Engineer: This site mixes exposed strand backbone, greasy side chains and charged groups, so a binder has to cover nonpolar surface without stranding polar atoms away from water. The target is a Glyoxalase/Bleomycin resistance protein/Dioxygenase superfamily protein.

Its sequence: MTIRRVVPDIRCDDLDGSRRFYGLLGFVEVMNLGWVTTLASPSNPTAQLTLMGEDATAAVHPDMSIEVDDVDAVYATVVAAGAEIVHPLQDEEWGVRRFFVRDPNGQVVNVVGHL

The starting 75-residue minibinder: GKNKTFIVYIFVDGKEVASLRILNEEDLKEFIEDVKKGEIKINEEEYDPYKPQRLMVITALKRMKGEISLKIEEV

The predicted pose of the binder on its target:
């Protein structure tokens, strides 16, 4: 099992201001879908951030996303440990398989793999 | 430049719906072909840290109706 990326997921009231702020730290925009933007380091492409604008229909917002090579194995491990699953393990229409789990501090972790 | 980087702006019926940074010409050609075909090839043996973003954009485009056009800027 391998962790491929760890990406903070940041709720933003001001996407443009947030984009400019993280630009001061050296991040550049690598994807923009309007309501969601991914920033990354040009010198280290796995150093990424997700900026999420307000979405009135969003039910659950993760605090971070962790991409793994075997999402089913990680799911089995965290369920066996009694962790609170807050989004069921399932395939999503945009080509990933994921679940959300709550850590001991109340943070919501999106554990994700690509199909 | 040998390490050319591109920004691709994606429009549906003239409205910008997405943009992507693509790190080299080979990935740019692949992305253009993926848009034309409406398909994404998954290479599970090689990891590409920007592939998730391209996958998300292609998947979003599959749900949209209208004519897709691209504007490509070298940076």
């Amino acid at each position: 099992m391998t962790i491929r990326r760890v990406v903070p997921d940041i709720r933003c009231d001001d996407l443009d201001g947030s984009r400019r702020f993280y630009g001061l730290l050296g991040f550049v925009e690598v994807m923009n879908l309007g309501w969601v933007t991914t920033l990354a380091s040009p010198s280290n492409p796995t150093a990424q951030l997700t900026l999420m604008g307000e979405d009135a229909t969003a039910a659950v917002h993760p605090d971070m996303s962790i991409e793994v090579d075997d999402v089913d194995a990680v799911y089995a491990t965290v369920v066996a440990a009694g962790a609170e699953i807050v989004h069921p393990l399932q395939d999503e229409e945009w080509g990933v398989r994921r679940f959300f789990v709550r850590d001991p501090n109340g943070q919501v972790v999106n554990v994700v793999g690509h199909l | 430049g040998k390490n050319k980087t591109f920004i691709v702006y994606i429009f549906v019926d003239g409205k910008e719906v997405a943009s992507l940074r693509i790190l080299n010409e080979e990935d740019l050609k692949e992305f253009i072909e993926d848009v034309k075909k409406g398909e994404i090839k998954i290479n599970e043996e090689e990891y590409d840290p920007y592939k998730p973003q391209r996958l998300m954009v292609i998947t979003a485009l599959k749900r949209m109706k209208g004519e897709i056009s691209l504007k490509i800027e070298e940076v």

Analyst: All structures here, and all verdicts on whether binding rises, falls or holds, are computed rather than measured. Each design makes substitutions in the parent sequence, meaning the best binder so far.

Engineer: Tell me plainly whether tryptophan in place of Val17, on the binder's second strand, helps or harms binding.

Analyst: It harms predicted binding. Valine only grazes target Asn32 and Leu33, and the variant has no reliable docking arrangement. The bulky indole may not fit there.

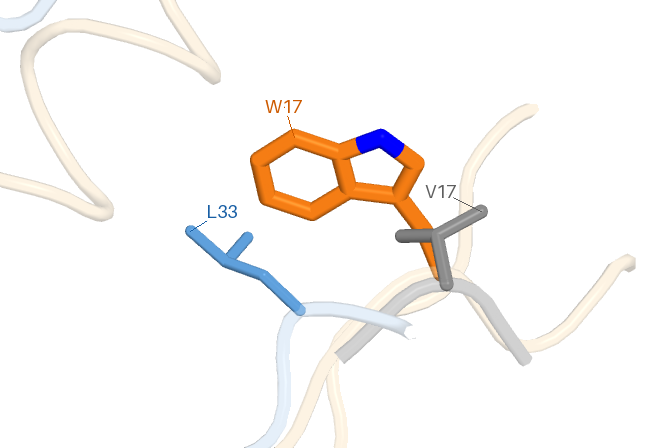
Tryptophan (orange) in place of Val17 (gray), with target Leu33 (blue). Here and below, any dashes link polar atoms that lie close in one sampled model; the text counts only contacts that most of the models share.

Engineer: Rank proline in place of Ala60, in the second helix, against the parent sequence.

Analyst: The parent is predicted to bind more strongly. Alanine rests against target Leu33, while the variant's placement is uncertain. Proline lacks a backbone NH and probably disturbs the helix.

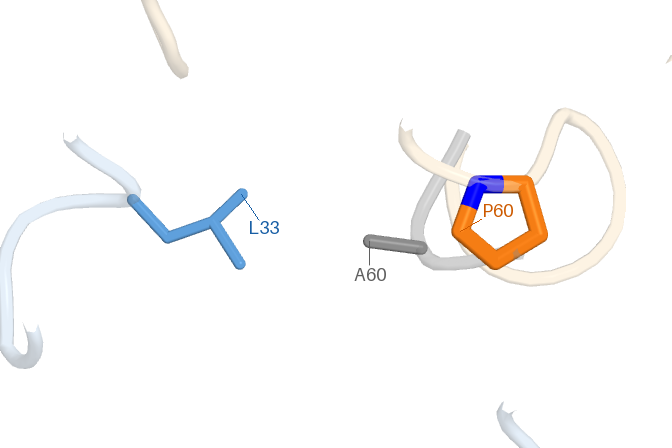
Proline in place of Ala60, overlaid on the parent's pose, with target Leu33.

Engineer: Is binding worse or better with glutamine in place of strand residue Arg21 and threonine in place of helix residue Val57?

Analyst: Most likely neither, as modelled. Glutamine keeps the hydrogen bonds to the backbone of target Glu29 and Val30, which may explain the tolerance. It loses target Val28, while threonine keeps target Leu33 but loses Met31.

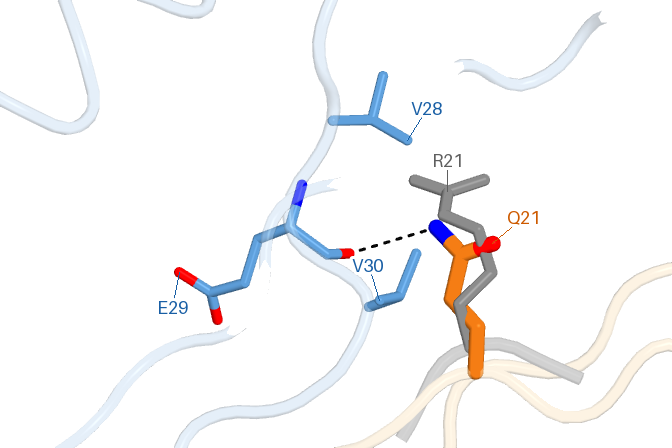
Glutamine in place of Arg21, with target Val28, Glu29 and Val30.

Engineer: Does arginine in place of Ala18, on the second strand, give the target a stronger partner?

Analyst: No, a weaker one is predicted. Alanine just brushes target Asn32 and Leu33, and no dependable complex emerges with arginine. A long, charged side chain may be hard to accommodate.

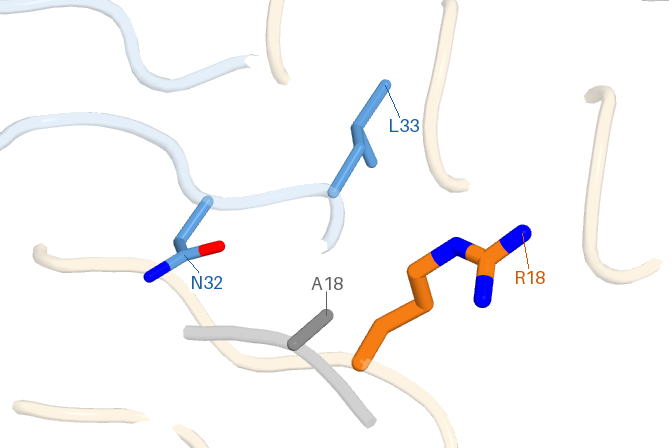
Arginine in place of Ala18, with target Asn32 and Leu33.

Engineer: Does alanine in place of Leu55, in the second helix, weaken the interaction?

Analyst: No, the predicted interaction tightens greatly, and this becomes the parent sequence. Leucine skims target Trp94, Gly95 and His114; alanine makes no lasting contact, and binder Ile42 loses target Leu115. Those contacts don't explain the gain, though less bulk might let the helix settle better.

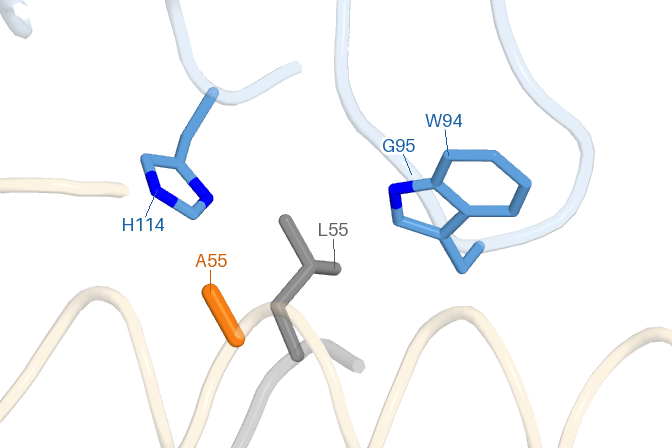
Alanine in place of Leu55, with target Trp94, Gly95 and His114.

Engineer: Does lysine in place of loop residue Tyr47 help or harm?

Analyst: Neither, really, by prediction. Tyrosine lies against target Arg4, Arg5 and Glu67, hydrogen bonding to the last two. Lysine holds none of these, and binder Pro49 loses target Thr46, so the contacts leave the tie unexplained.

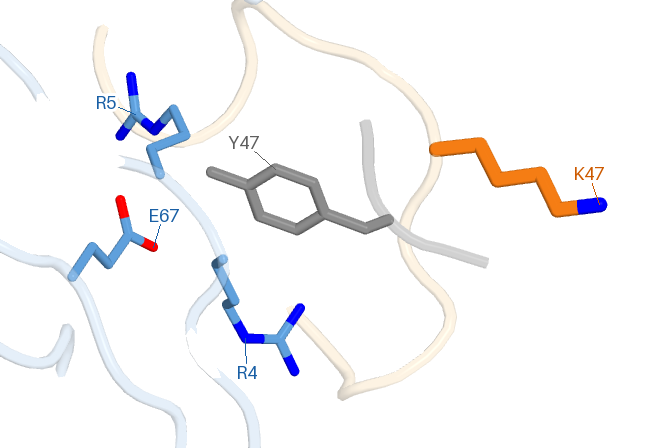
Lysine in place of Tyr47, with target Arg4, Arg5 and Glu67.

Engineer: Rank tyrosine in place of both Arg21 and loop residue Pro49 against the parent sequence.

Analyst: The parent has stronger computed binding. Tyr21 keeps the backbone pairing with target Val30 but loses Val28 and the hydrogen bond to Glu29. Tyr49 retains proline's contacts with target Pro45, Thr46 and Gln48, adding Arg5. The lost bond or lost proline rigidity could be responsible.

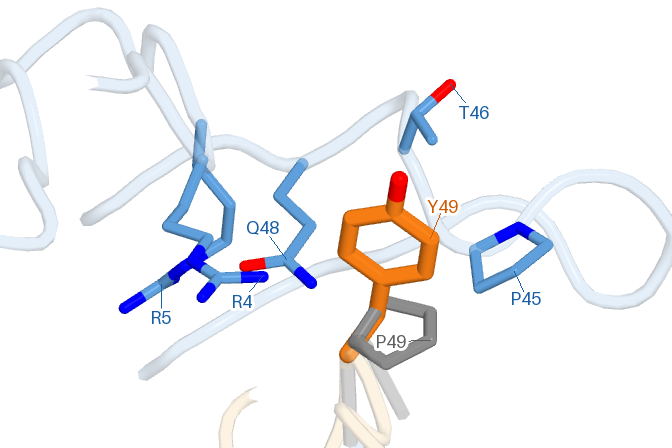
Tyrosine in place of Pro49, with target Arg4, Arg5, Pro45, Thr46 and Gln48.

Engineer: Does binding get worse or better with alanine in place of Gln53, in the second helix?

Analyst: Better, the predictions suggest, and it is carried forward. Alanine keeps target Met31 but gives up Thr38 and a hydrogen bond to Gln48, while binder Ala18 now meets target Leu33. Burying glutamine's amide beside methionine may cost more than its hydrogen bond repays.

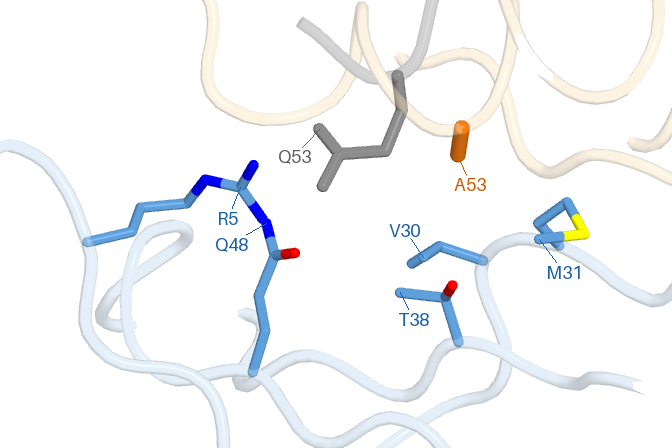
Alanine in place of Gln53, with target Arg5, Val30, Met31, Thr38 and Gln48.

Engineer: Does glycine in place of Tyr47 make a stronger partner?

Analyst: No, a weaker one is expected. The ring's contacts with target Arg4, Arg5 and Glu67 vanish, and binder Ala18 and Ala60 both lose target Leu33. Since lysine is tolerated, glycine's flexibility may contribute.

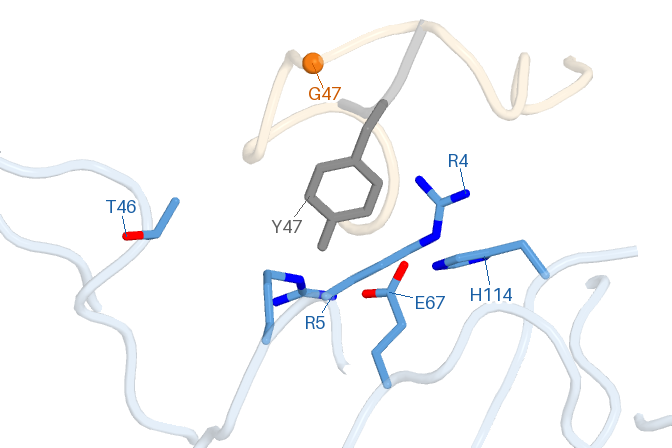
Glycine in place of Tyr47, with target Arg4, Arg5, Thr46, Glu67 and His114.

Engineer: Does alanine in place of Leu20, on the second strand, weaken the interaction?

Analyst: Yes, predicted binding falls sharply. Leucine nestles against target Met31, and the variant cannot be placed with confidence. A methyl group is probably too small to supply that hydrophobic packing.

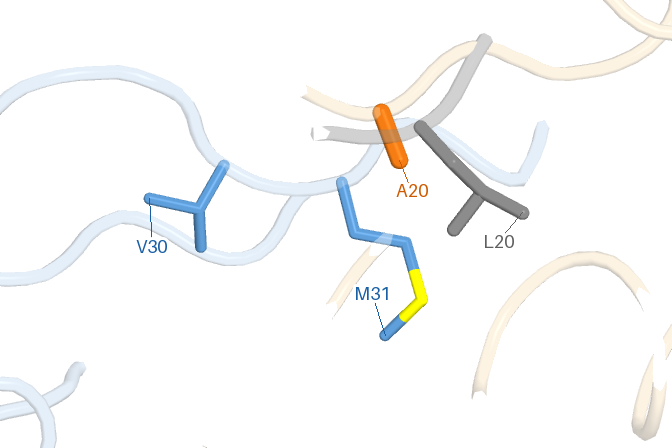
Alanine in place of Leu20, with target Val30 and Met31.

Engineer: Tell me whether lysine in place of neighboring Ser19 helps or harms.

Analyst: Neither, as computed. Lysine keeps the backbone hydrogen bond with target Asn32 and adds a salt bridge to Glu29, while binder Ala18 loses target Leu33. Competition from water may leave that bridge worth little.

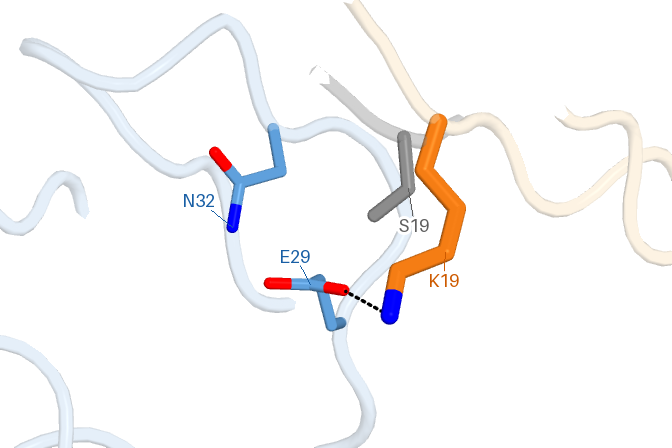
Lysine in place of Ser19, with target Glu29 and Asn32.

Engineer: Which binds more strongly, the parent sequence or glycine in place of Ala18?

Analyst: Neither; they are predicted to be equivalent. Alanine's packing against target Leu33 fades to a light touch on Asn32 and Leu33. Given the arginine result, staying small seems to matter more than that contact.

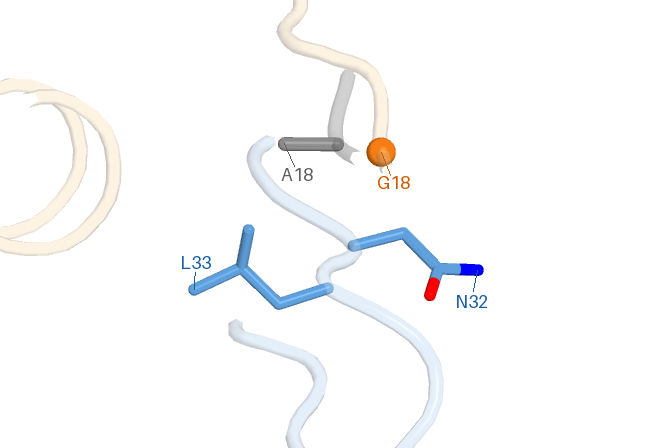
Glycine in place of Ala18, with target Asn32 and Leu33.

Engineer: Is binding worse or better with serine in place of Leu20 and valine in place of Arg21?

Analyst: Far worse, by prediction. Serine hardly reaches target Met31. Valine keeps the backbone pairing with target Val30 but loses Val28 and the Glu29 hydrogen bond, and binder Ala18 leaves target Leu33. This fits a need for leucine's bulk, although valine may share the blame.

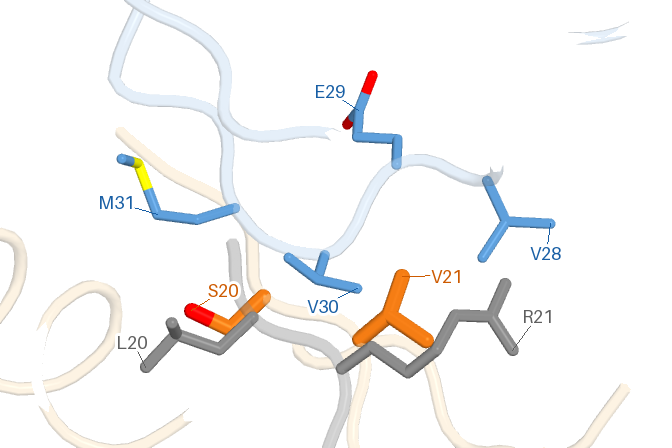
Serine in place of Leu20 and valine in place of Arg21, with target Val28, Glu29, Val30 and Met31.

Engineer: Does tyrosine in place of both loop residue Glu44 and helix residue Thr59 make a stronger partner?

Analyst: Yes, a stronger predicted partner, and both are carried forward. Glutamate scarcely meets target Arg4, whereas Tyr44 lies against target Arg4, Glu67 and Asp69, hydrogen bonding to Arg4, Glu67 and the His114 backbone. Tyr59 stays on target Trp94, trading a hydrogen bond there and contact with Glu93 for Gly95. Tyrosine may suit the acidic patch better than glutamate, but neither substitution is tested alone.

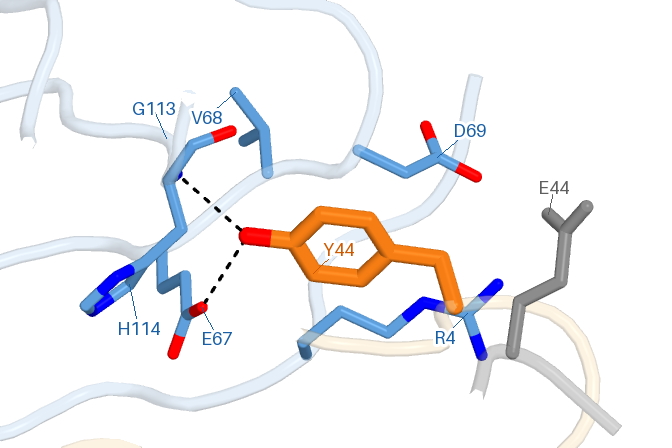
Tyrosine in place of Glu44, the old binder overlaid on the new pose, with target Arg4, Glu67, Val68, Asp69, Gly113 and His114.

Engineer: Does phenylalanine in place of Tyr50, in the second helix, weaken the interaction?

Analyst: No, the modelled interaction is essentially unaffected. The ring still covers target Val30, Ala40 and Pro45. The hydrogen bond to target Ser41's backbone disappears, suggesting the hydroxyl is dispensable.

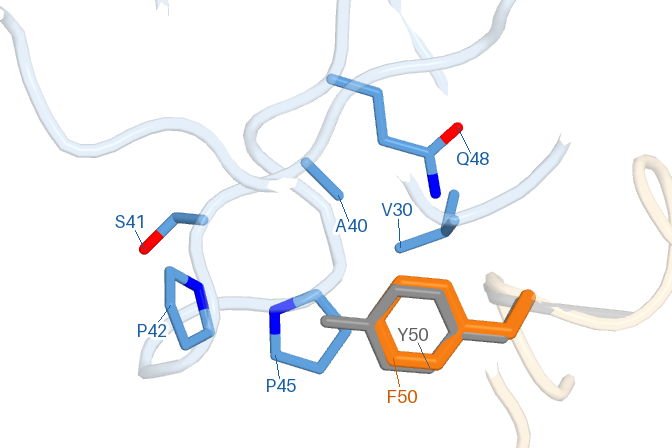
Phenylalanine in place of Tyr50, with target Val30, Ala40, Ser41, Pro42, Pro45 and Gln48.

Engineer: Does phenylalanine in place of loop residue Leu23 help or harm?

Analyst: It helps predicted binding and joins the parent sequence. Leucine has no consistent contact, but the ring reaches target Val30 and Pro42, plausibly burying more nonpolar surface. Binder Ala53 gains target Thr38, while binder Arg21 and Tyr50 lose packing against target Val30 and Ala40, respectively.

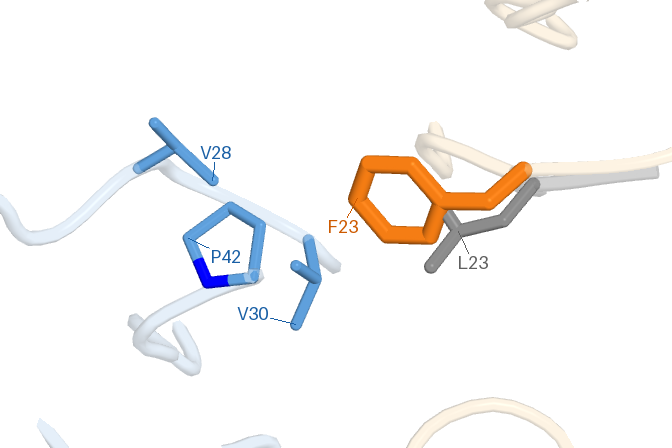
Phenylalanine in place of Leu23, with target Val28, Val30 and Pro42.

Engineer: Rank arginine in place of Pro49, together with valine in place of helix residue Met56, against the parent sequence.

Analyst: The parent is expected to bind far more strongly. Methionine spans target Met31, Leu33 and Val36; valine only grazes the first two. Arginine adds target Arg5 and a hydrogen bond to Thr46, but binder Tyr44 and Tyr47 lose some packing. Shorter hydrophobic reach, a disturbed loop or both could account for it.

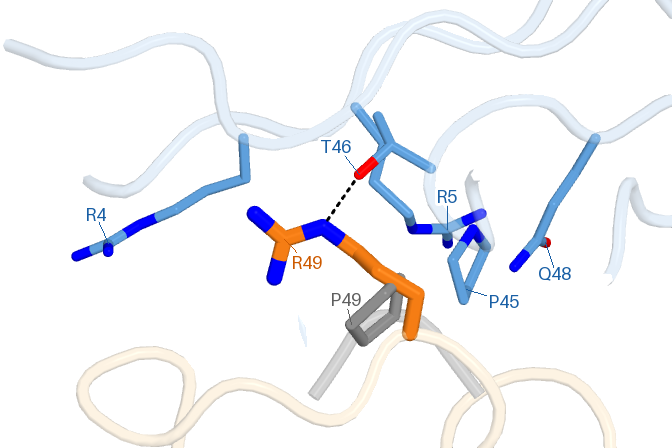
Arginine in place of Pro49, with target Arg4, Arg5, Pro45, Thr46 and Gln48.

Engineer: Does binding get worse or better with glutamine in place of Tyr47?

Analyst: Worse, most likely, as modelled. Glutamine gives up target Arg4, Arg5 and Glu67, and binder Tyr44 also loses hold of target Glu67. Lysine sheds the same direct contacts without penalty in an earlier parent, so effects on other binder residues may be the difference.

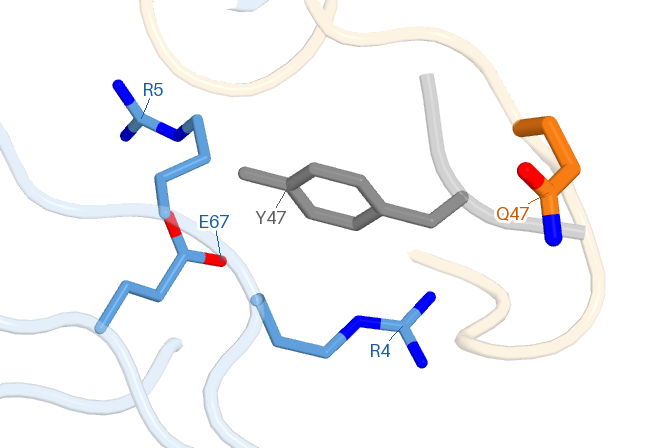
Glutamine in place of Tyr47, with target Arg4, Arg5 and Glu67.

Engineer: Does histidine in place of Arg63, in the second helix, weaken the interaction?

Analyst: No, computed binding is essentially unchanged, so arginine stays. The salt bridge to target Glu93 becomes simple packing, and binder Met56 loses target Met31 and Val36. The bridge apparently adds little.

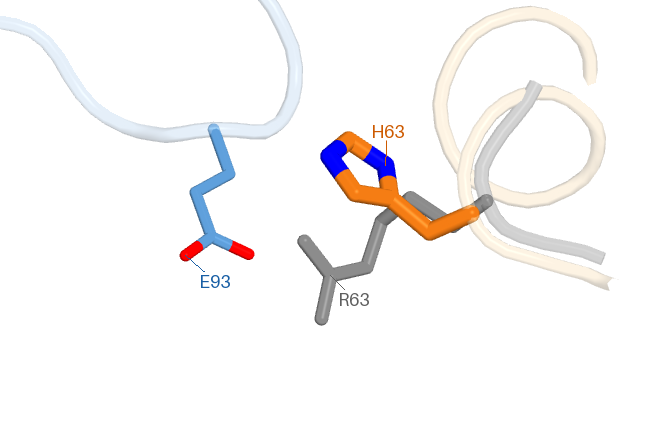
Histidine in place of Arg63, with target Glu93.

Engineer: Which design is best overall?

Analyst: The one carrying Phe23, Tyr44, Ala53, Ala55 and Tyr59. Its interface is confidently modelled, and its predicted binding is far better than the starting design's.

Its sequence: GKNKTFIVYIFVDGKEVASLRIFNEEDLKEFIEDVKKGEIKINYEEYDPYKPARAMVIYALKRMKGEISLKIEEV

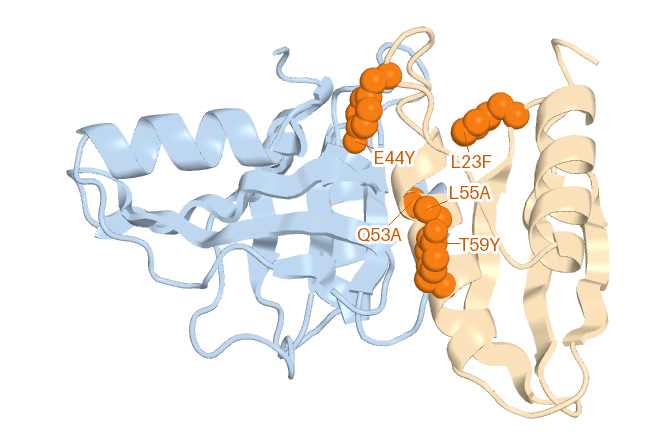
The final complex, target pale blue and binder pale orange, with side chains that differ from the start as orange spheres.

Engineer: What does this target want from a binder?

Analyst: The predictions favor a strand paired with the backbone of target Val30 and Asn32, surrounded by hydrophobic packing. That means binder Leu20 on target Met31, aromatic rings at binder positions 23 and 50 around target Val30, and probably a long nonpolar side chain at binder position 56.

They favor small binder residues at 18, 53 and 55. Tyrosines at 44 and 59 are favored as a pair, the first facing target Arg4 and Glu67, the second target Trp94. Binder Tyr47 is worth keeping, although lysine ties with it once. Salt bridges from binder positions 19 and 63 appear optional.

In the binder, the predictions argue against shrinking Leu20, tryptophan at 17, arginine at 18, proline at 60, and glycine or glutamine at 47.